# A nanobody against a core-binding domain

The target was the core-binding (CB) domain-containing protein from Actinomycetes.

Target sequence: MTYLATILQSFFTDYVHTQRSLSANTIASYRDTWRIFIKHLTTLNRVCADELRLDHLDRATVTGFLAYLRDVRANTAATRNHRLTAIRSLLAYALPDHPEYAETIRQILSIRPSKTATPTLAYLSEEGTDAGLGDI

Starting nanobody, numbered sequentially along the chain: EVQLVESGGGLVQAGESLRLSCAASGSLSGVLKMGWYRQPPGKQREGVAAITGSGNTTYAESVKGRFAISKANAKNTVYLQMNSLRPEDTAVYYCKVKEVFDTYWGQGTQVTVSS

Modelled complex:
Amino acid sequence: MTYLATILQSFFTDYVHTQRSLSANTIASYRDTWRIFIKHLTTLNRVCADELRLDHLDRATVTGFLAYLRDVRANTAATRNHRLTAIRSLLAYALPDHPEYAETIRQILSIRPSKTATPTLAYLSEEGTDAGLGDI
Amino acid sequence: EVQLVESGGGLVQAGESLRLSCAASGSLSGVLKMGWYRQPPGKQREGVAAITGSGNTTYAESVKGRFAISKANAKNTVYLQMNSLRPEDTAVYYCKVKEVFDTYWGQGTQVTVSS
Repeated sequence: MTYLATILQSFFTDYVHTQRSLSANTIASYRDTWRIFIKHLTTLNRVCADELRLDHLDRATVTGFLAYLRDVRANTAATRNHRLTAIRSLLAYALPDHPEYAETIRQILSIRPSKTATPTLAYLSEEGTDAGLGDI
Repeated sequence: EVQLVESGGGLVQAGESLRLSCAASGSLSGVLKMGWYRQPPGKQREGVAAITGSGNTTYAESVKGRFAISKANAKNTVYLQMNSLRPEDTAVYYCKVKEVFDTYWGQGTQVTVSS
């Protein structure tokens, strides 16, 4: 049984600095996302942060979090995609040491990013936003 | 920014009691553990007592049965009840709060136990 705080501490004290060389801004963004997500998880599961485990995460929980970000925090699609990336990055980091959780992590990693507003101004007759952009 | 404010220290006679308090002045997210450390004169800082977010407690052997740690989650406050104080309990007592991402320390409060 692996506690989520242990994985997070290892990820942020070692992995992001030494193995990925992520920028300070990206690391700060990842920390902010995980603070919000921890609060969401503790509320959802009615536990304290020291009780959160890796098995509290599944696809439904992560998609519910993304909906919370959209509906309650009014995050843009771009912001929600960045927050999803923070979650995916930690789980990809955790996967080699947690093969028993591989299927659940795979399902979370398969969550597709939200489509952002396509900035195509391919034809600027009236407003500069799409009228007939594709369905992507 | 989070600041920890300790209170309750002072000068007492051996055998008496003190109650230390430590309150966080900001918003904490993801508290894992709160606790008390002490630094006796001329010695290194040492752990005294800790309590996890879920309420599990641990104590240094030298204080078991005499000290009790507790918390008030709604106030982000941790307490240390110190009973049957001895001169060797004389130290600066520091509050510590460990979150998932950050660790905070108080400024310290002096406890002096005279024989």

All structures and outcomes described here were predicted by computation, and none was measured in an experiment.

## CDR1 and the tip of CDR3

The first design carried S29D+V100Y. The binder's Ser29, in CDR1, had only grazed target Arg35, while Val100, in CDR3, had rested against target Leu8 and Ile38 and hydrogen-bonded through its backbone to Gln9. The pair was predicted to be beneficial, and this design became the template for further edits.

Asp29 formed a salt bridge with target Lys39. Tyr100 spread across the target's Leu4, Ala5, Leu8, Ile38 and Ala49, exchanging the Gln9 bond for one to the Ala49 backbone. In CDR2, Thr52 gained a hydrogen bond to target Asp50, and Ser54 met target Cys48. Tyrosine plausibly suited this patch because its ring covers nonpolar surface while its hydroxyl can reach a backbone partner, although the effects of the two edits could not be separated.

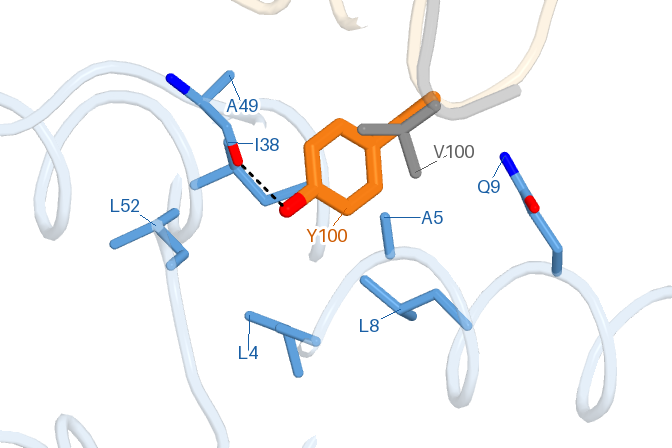
V100Y beside target Leu4, Ala5, Leu8, Ile38 and Ala49, with the old side chain gray, the new one orange and the target's residues blue. Here and below, any dashes link polar atoms that lie close in one sampled model; only those that persist from model to model count as bonds in the text.

## Around target Ala49 and Asp50

L32V+S54L altered the binder's Leu32, which had lain against target Ala5, Ala49 and Asp50, and its Ser54, which had touched target Cys48 and Glu51 and hydrogen-bonded to Asp50 through backbone and side chain. Predicted binding was much weaker, and the template was kept. The variant could not be placed reliably on the target. A shorter reach at position 32, the loss of the hydroxyl at 54, or both may have been responsible.

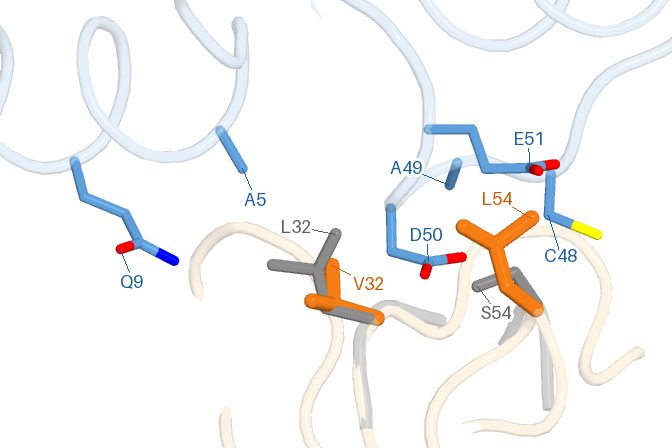
L32V+S54L overlaid on the template's pose, near target Ala5, Cys48, Ala49, Asp50 and Glu51.

Y100H replaced the tyrosine that had covered the target's nonpolar patch and bonded to its Ala49 backbone. This design underperformed badly in silico and was set aside. The nanobody shifted, and His100 instead touched target Thr79 and His82, hydrogen-bonding to the latter. The smaller, more polar ring probably could not hold the loop at its former site.

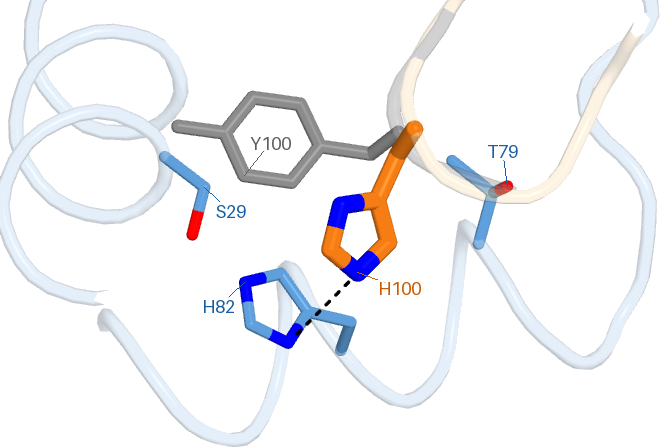
Y100H with the template overlaid on the new pose, near target Ser29, Thr79 and His82.

G53S added a side chain in CDR2, where Gly53 had just brushed target Cys48 and Asp50. The edit was predicted to boost binding and entered the template. Ser53 made the same faint contacts, while the binder's Asp29 settled against target Lys39. These contacts did not clearly explain the gain, but serine allows fewer backbone conformations than glycine and may have steadied the loop.

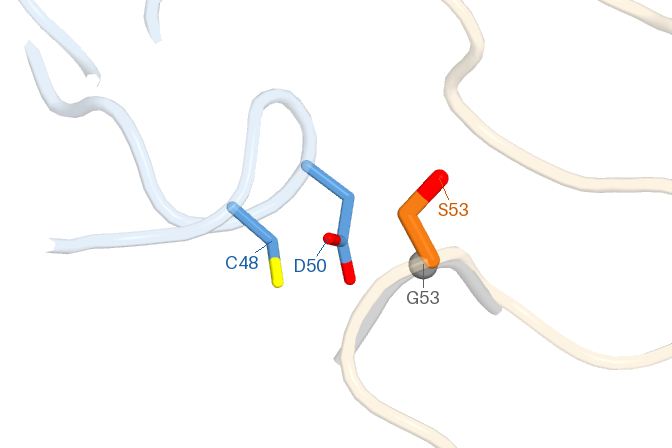
G53S beside target Cys48 and Asp50.

## Target Lys39 and the CDR1 and CDR2 loops

D29A+K33R changed the binder's Asp29, which had leaned on target Lys39 and paired with its charge, and Lys33, which had no persistent target contact. The design outperformed the template in silico and replaced it. Ala29 still lay against Lys39, without a salt bridge, and Arg33 found no steady partner. The salt bridge therefore appeared dispensable, perhaps because exposed ion pairs often barely repay the cost of shedding water. Neither edit could be credited individually.

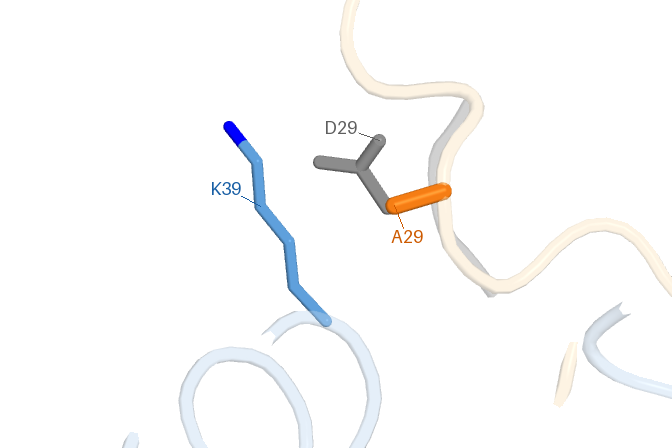
D29A beside target Lys39.

Next came T52P+Y100L. The binder's Thr52 had hydrogen-bonded to target Asp50, and Tyr100 had spanned the patch around target Leu8 and Ala49. Together the edits were predicted to be strongly deleterious, and neither was retained.

Pro52 hardly reached Asp50, and Leu100 touched only target Ile38. Although the binder's Ser53 gained a backbone hydrogen bond to Asp50, its Ser54 lost target Cys48, and its Phe101 lost target Trp34 and Ile38. Proline lacks threonine's hydroxyl and leucine lacks tyrosine's reach, so either could have loosened the interface.

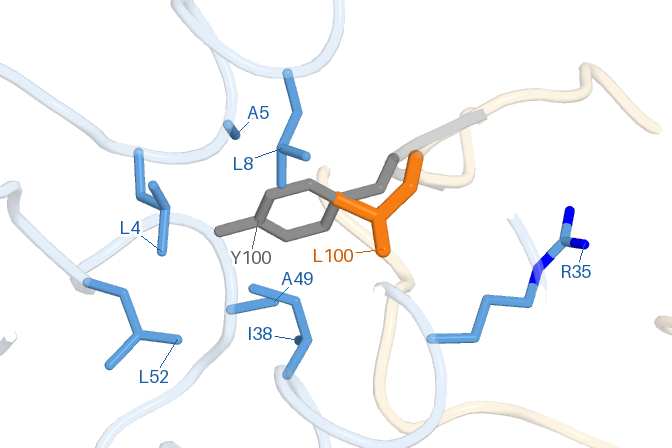
Y100L among target Leu4, Ala5, Leu8, Arg35, Ile38 and Ala49.

V31R+S53V edited the binder's Val31, at the fringe of target Ala49, and Ser53, which in the current template rested on target Cys48. Predicted binding was far weaker, so the template stood. No dependable pose emerged. A long, charged arginine may have been hard to accommodate, or the branched valine may have disturbed CDR2.

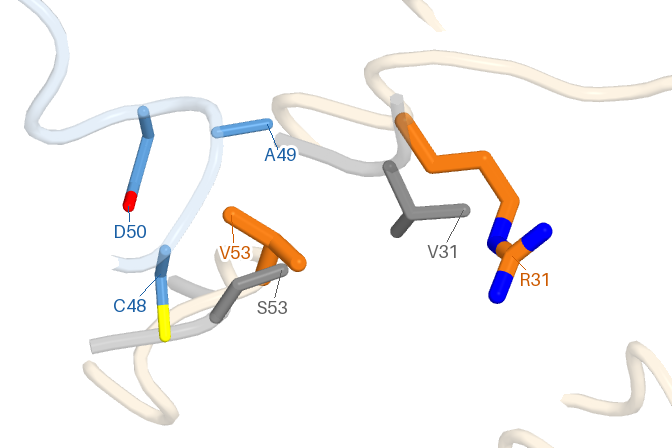
V31R+S53V near target Cys48, Ala49 and Asp50.

A29I enlarged the binder's alanine that had sat against target Lys39. This edit was predicted to diminish binding sharply and was dropped. Despite its size, Ile29 made only glancing contact with target Arg35 and Lys39. Since serine, aspartate and alanine had all been accommodated here, the position seemed to suit a compact side chain.

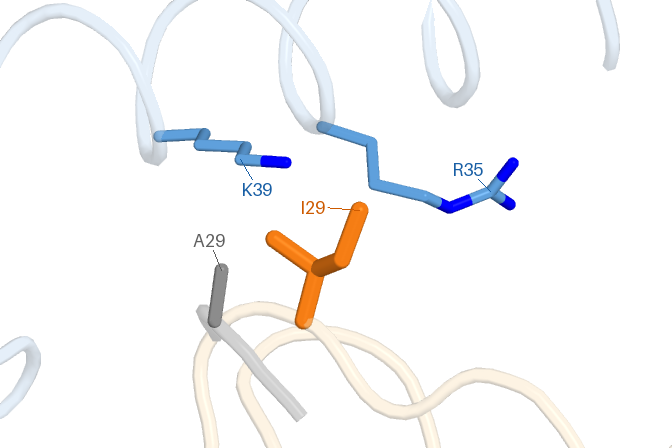
A29I beside target Arg35 and Lys39.

## CDR3 against the target's helices

Y100D put aspartate in place of the ring that had contacted target Leu4, Ala5, Leu8, Ile38 and Ala49. The design underperformed the template by a wide margin in silico and was discarded. Its position on the target was uncertain. A short carboxylate would cover little of this nonpolar patch and would be costly to bury there.

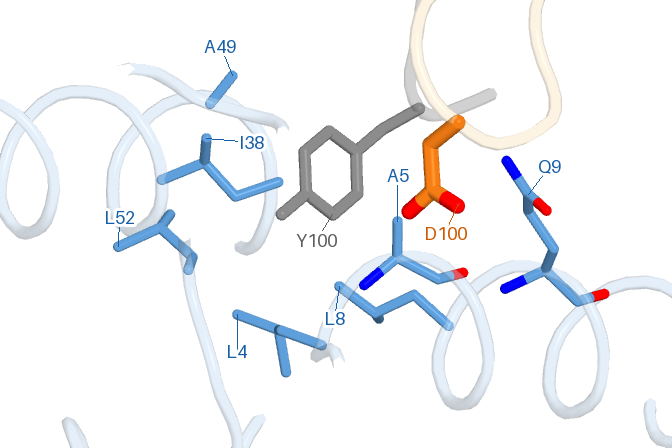
Y100D overlaid on the template's pose, among target Leu4, Ala5, Leu8, Ile38 and Ala49.

F101Y+D102P changed the next residues of CDR3. Phe101 had nestled among target Phe12, Arg31, Trp34, Arg35 and Ile38, and Asp102 had formed salt bridges with those arginines. The combination was predicted to be highly deleterious and was not adopted. No convincing complex was obtained. Proline removed the negative charge and restricted the backbone, which might have been enough, so the effect of the added hydroxyl at 101 remained unknown.

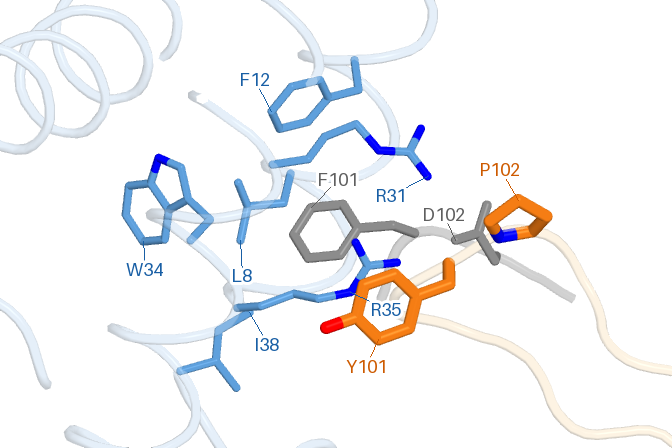
F101Y+D102P overlaid on the template's pose, near target Phe12, Arg31, Trp34, Arg35 and Ile38.

In S53T+Y100I, the edits fell on the binder's Ser53, which had touched target Cys48, and Tyr100, which had covered the nonpolar patch and bonded to target Ala49. They were predicted to diminish binding greatly, leaving the template unchanged.

Thr53 kept Cys48 and added a hydrogen bond to target Asp50. Ile100 behaved like the original valine, touching target Leu8 and Ile38 with a backbone bond to Gln9. The binder's Ser54 and Phe101 lost contact with Cys48 and Ile38, respectively. The reduced coverage at position 100 seemed the likelier cause, though threonine was never tried alone.

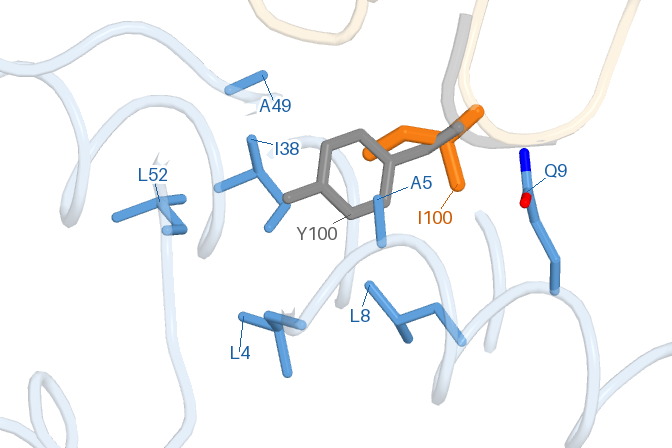
Y100I among target Leu4, Ala5, Leu8, Gln9, Ile38 and Ala49.

Y100R+F101V replaced the adjacent aromatic residues of CDR3, the first of which had lain by target Leu8 and Ala49 and the second by Phe12 and Trp34. Predicted binding was very much weaker, and the pair was abandoned. The nanobody had no well-defined pose. Arginine probably brought an unfavorable charge to the nonpolar patch, while valine offered much less surface than phenylalanine.

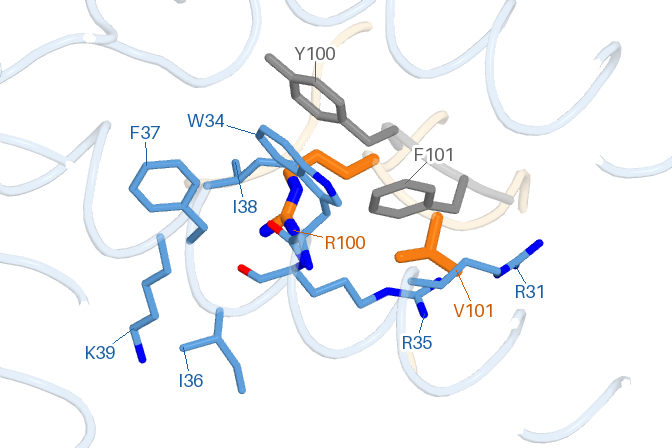
Y100R+F101V overlaid on the template's pose, near target Arg31, Trp34, Arg35, Ile38 and Lys39.

S53F+Y104E changed the binder's Ser53, next to target Cys48, and Tyr104, which had skimmed target Arg35. In silico the design underperformed heavily, and it went no further. Phe53 still touched Cys48, and Glu104 had no lasting target contact. The binder's Phe101 gained target Leu8, but salt bridges disappeared between binder Glu99 and target Arg35 and between binder Asp102 and target Arg31. Either the bulky ring or an extra acid in an already acidic CDR3 could have displaced these pairs.

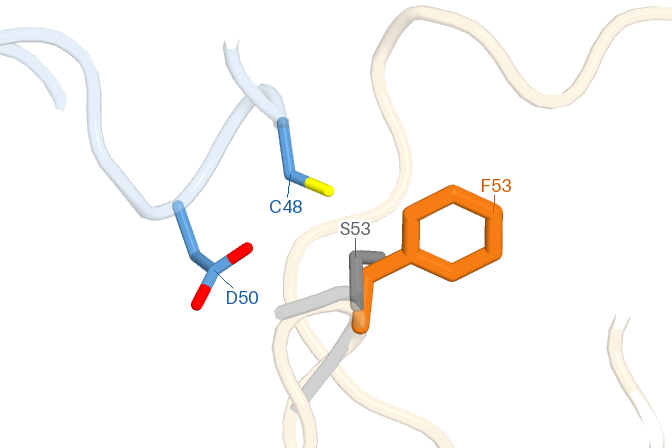
S53F beside target Cys48 and Asp50.

S53G+F101L removed the serine side chain that had met target Cys48 and replaced the ring lodged among target Phe12, Arg31, Trp34, Arg35 and Ile38. These edits were predicted to be severely deleterious and were not carried forward.

Gly53 had only marginal contacts. Leu101 retained Phe12 and Arg31, with a backbone hydrogen bond to the latter. The binder's Ala29 also lost target Lys39, and its Glu99 lost the salt bridge to Arg35. Leucine probably filled the site less fully, but glycine had already fared worse than serine at 53, so both edits may have contributed.

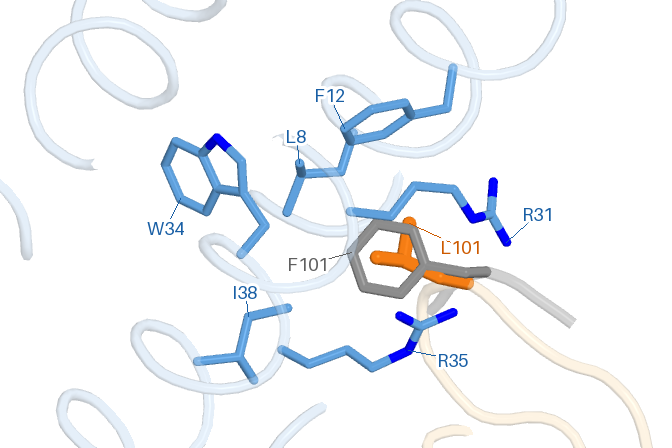
F101L among target Phe12, Arg31, Trp34, Arg35 and Ile38.

## The target's arginines and the CDR1 contacts

D102Q substituted a neutral amide for the binder's carboxylate that had paired with target Arg31 and Arg35. On its own, the edit was predicted to diminish binding steeply, and the template was retained. Gln102 scarcely met Arg35, and the binder's Ser53 came away from target Cys48. Because glutamine can still form hydrogen bonds, the result suggested that the negative charge mattered, although the added length may also have counted.

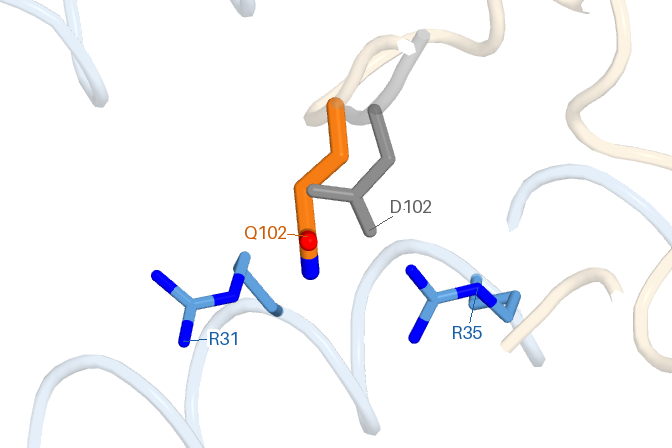
D102Q beside target Arg31 and Arg35.

L32V, now made alone, shortened the binder's leucine that had touched target Ala5, Ala49 and Asp50. Predicted binding was far weaker, and leucine stayed. Val32 kept Ala49 and Asp50 but no longer reached Ala5, suggesting that leucine's length let it bridge separate helices. This loss could also have contributed to the earlier outcome of L32V+S54L.

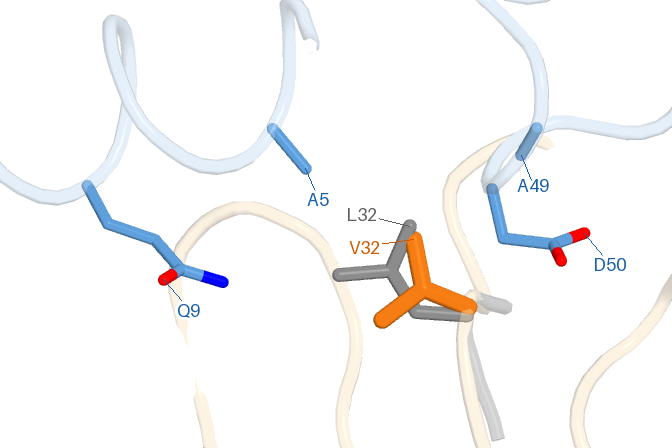
L32V near target Ala5, Gln9, Ala49 and Asp50.

A29M+D102S altered the binder's contact with target Lys39 and its salt bridges to target Arg31 and Arg35. The design underperformed greatly in silico and was set aside. It yielded no trustworthy pose from which to read contacts. The outcome agreed with those of A29I and D102Q, since it combined bulk at 29 with loss of charge at 102.

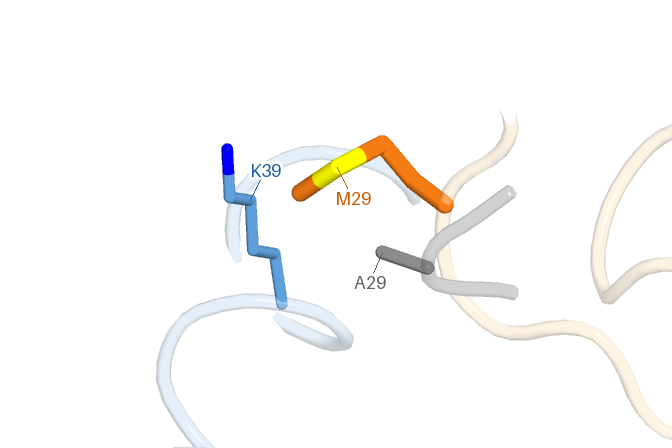
A29M overlaid on the template's pose, beside target Lys39.

## The interface as a whole

The best design was the template established by D29A+K33R, which differed from the starting nanobody by S29A+K33R+G53S+V100Y. It far outperformed the start in silico, and its interface was predicted with confidence.

Final sequence: EVQLVESGGGLVQAGESLRLSCAASGSLAGVLRMGWYRQPPGKQREGVAAITSSGNTTYAESVKGRFAISKANAKNTVYLQMNSLRPEDTAVYYCKVKEYFDTYWGQGTQVTVSS

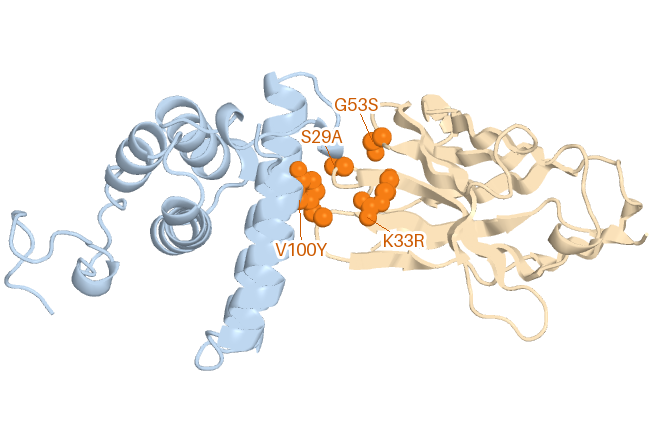
The final complex, with the target pale blue, the binder pale orange and the side chains that differ from the start as orange spheres.

The predictions favored a CDR3 with aromatic residues flanked by acids. Tyr100 covered the target's Leu4, Ala5, Leu8, Ile38 and Ala49 and bonded to the Ala49 backbone, while Phe101 occupied the neighboring site by target Phe12 and Trp34. Glu99 paired with target Arg35, and Asp102 with Arg31 and Arg35.

In CDR1, they favored leucine's reach at 32 and a compact residue at 29, opposite target Lys39. Arg33 was carried along without an evident interface role. In CDR2, the favored arrangement placed the small hydroxyl-bearing Thr52, Ser53 and Ser54 along target Cys48, Asp50 and Glu51, though only G53S was examined alone.

The changes most clearly disfavored were histidine or aspartate at binder position 100, neutral glutamine at 102, the shorter valine at 32 and the bulkier isoleucine at 29. Aliphatic replacements for the aromatics at 100 and 101, proline at 52 or 102, and larger residues at 53 or 54 also appeared best avoided, although those predictions came only from paired edits.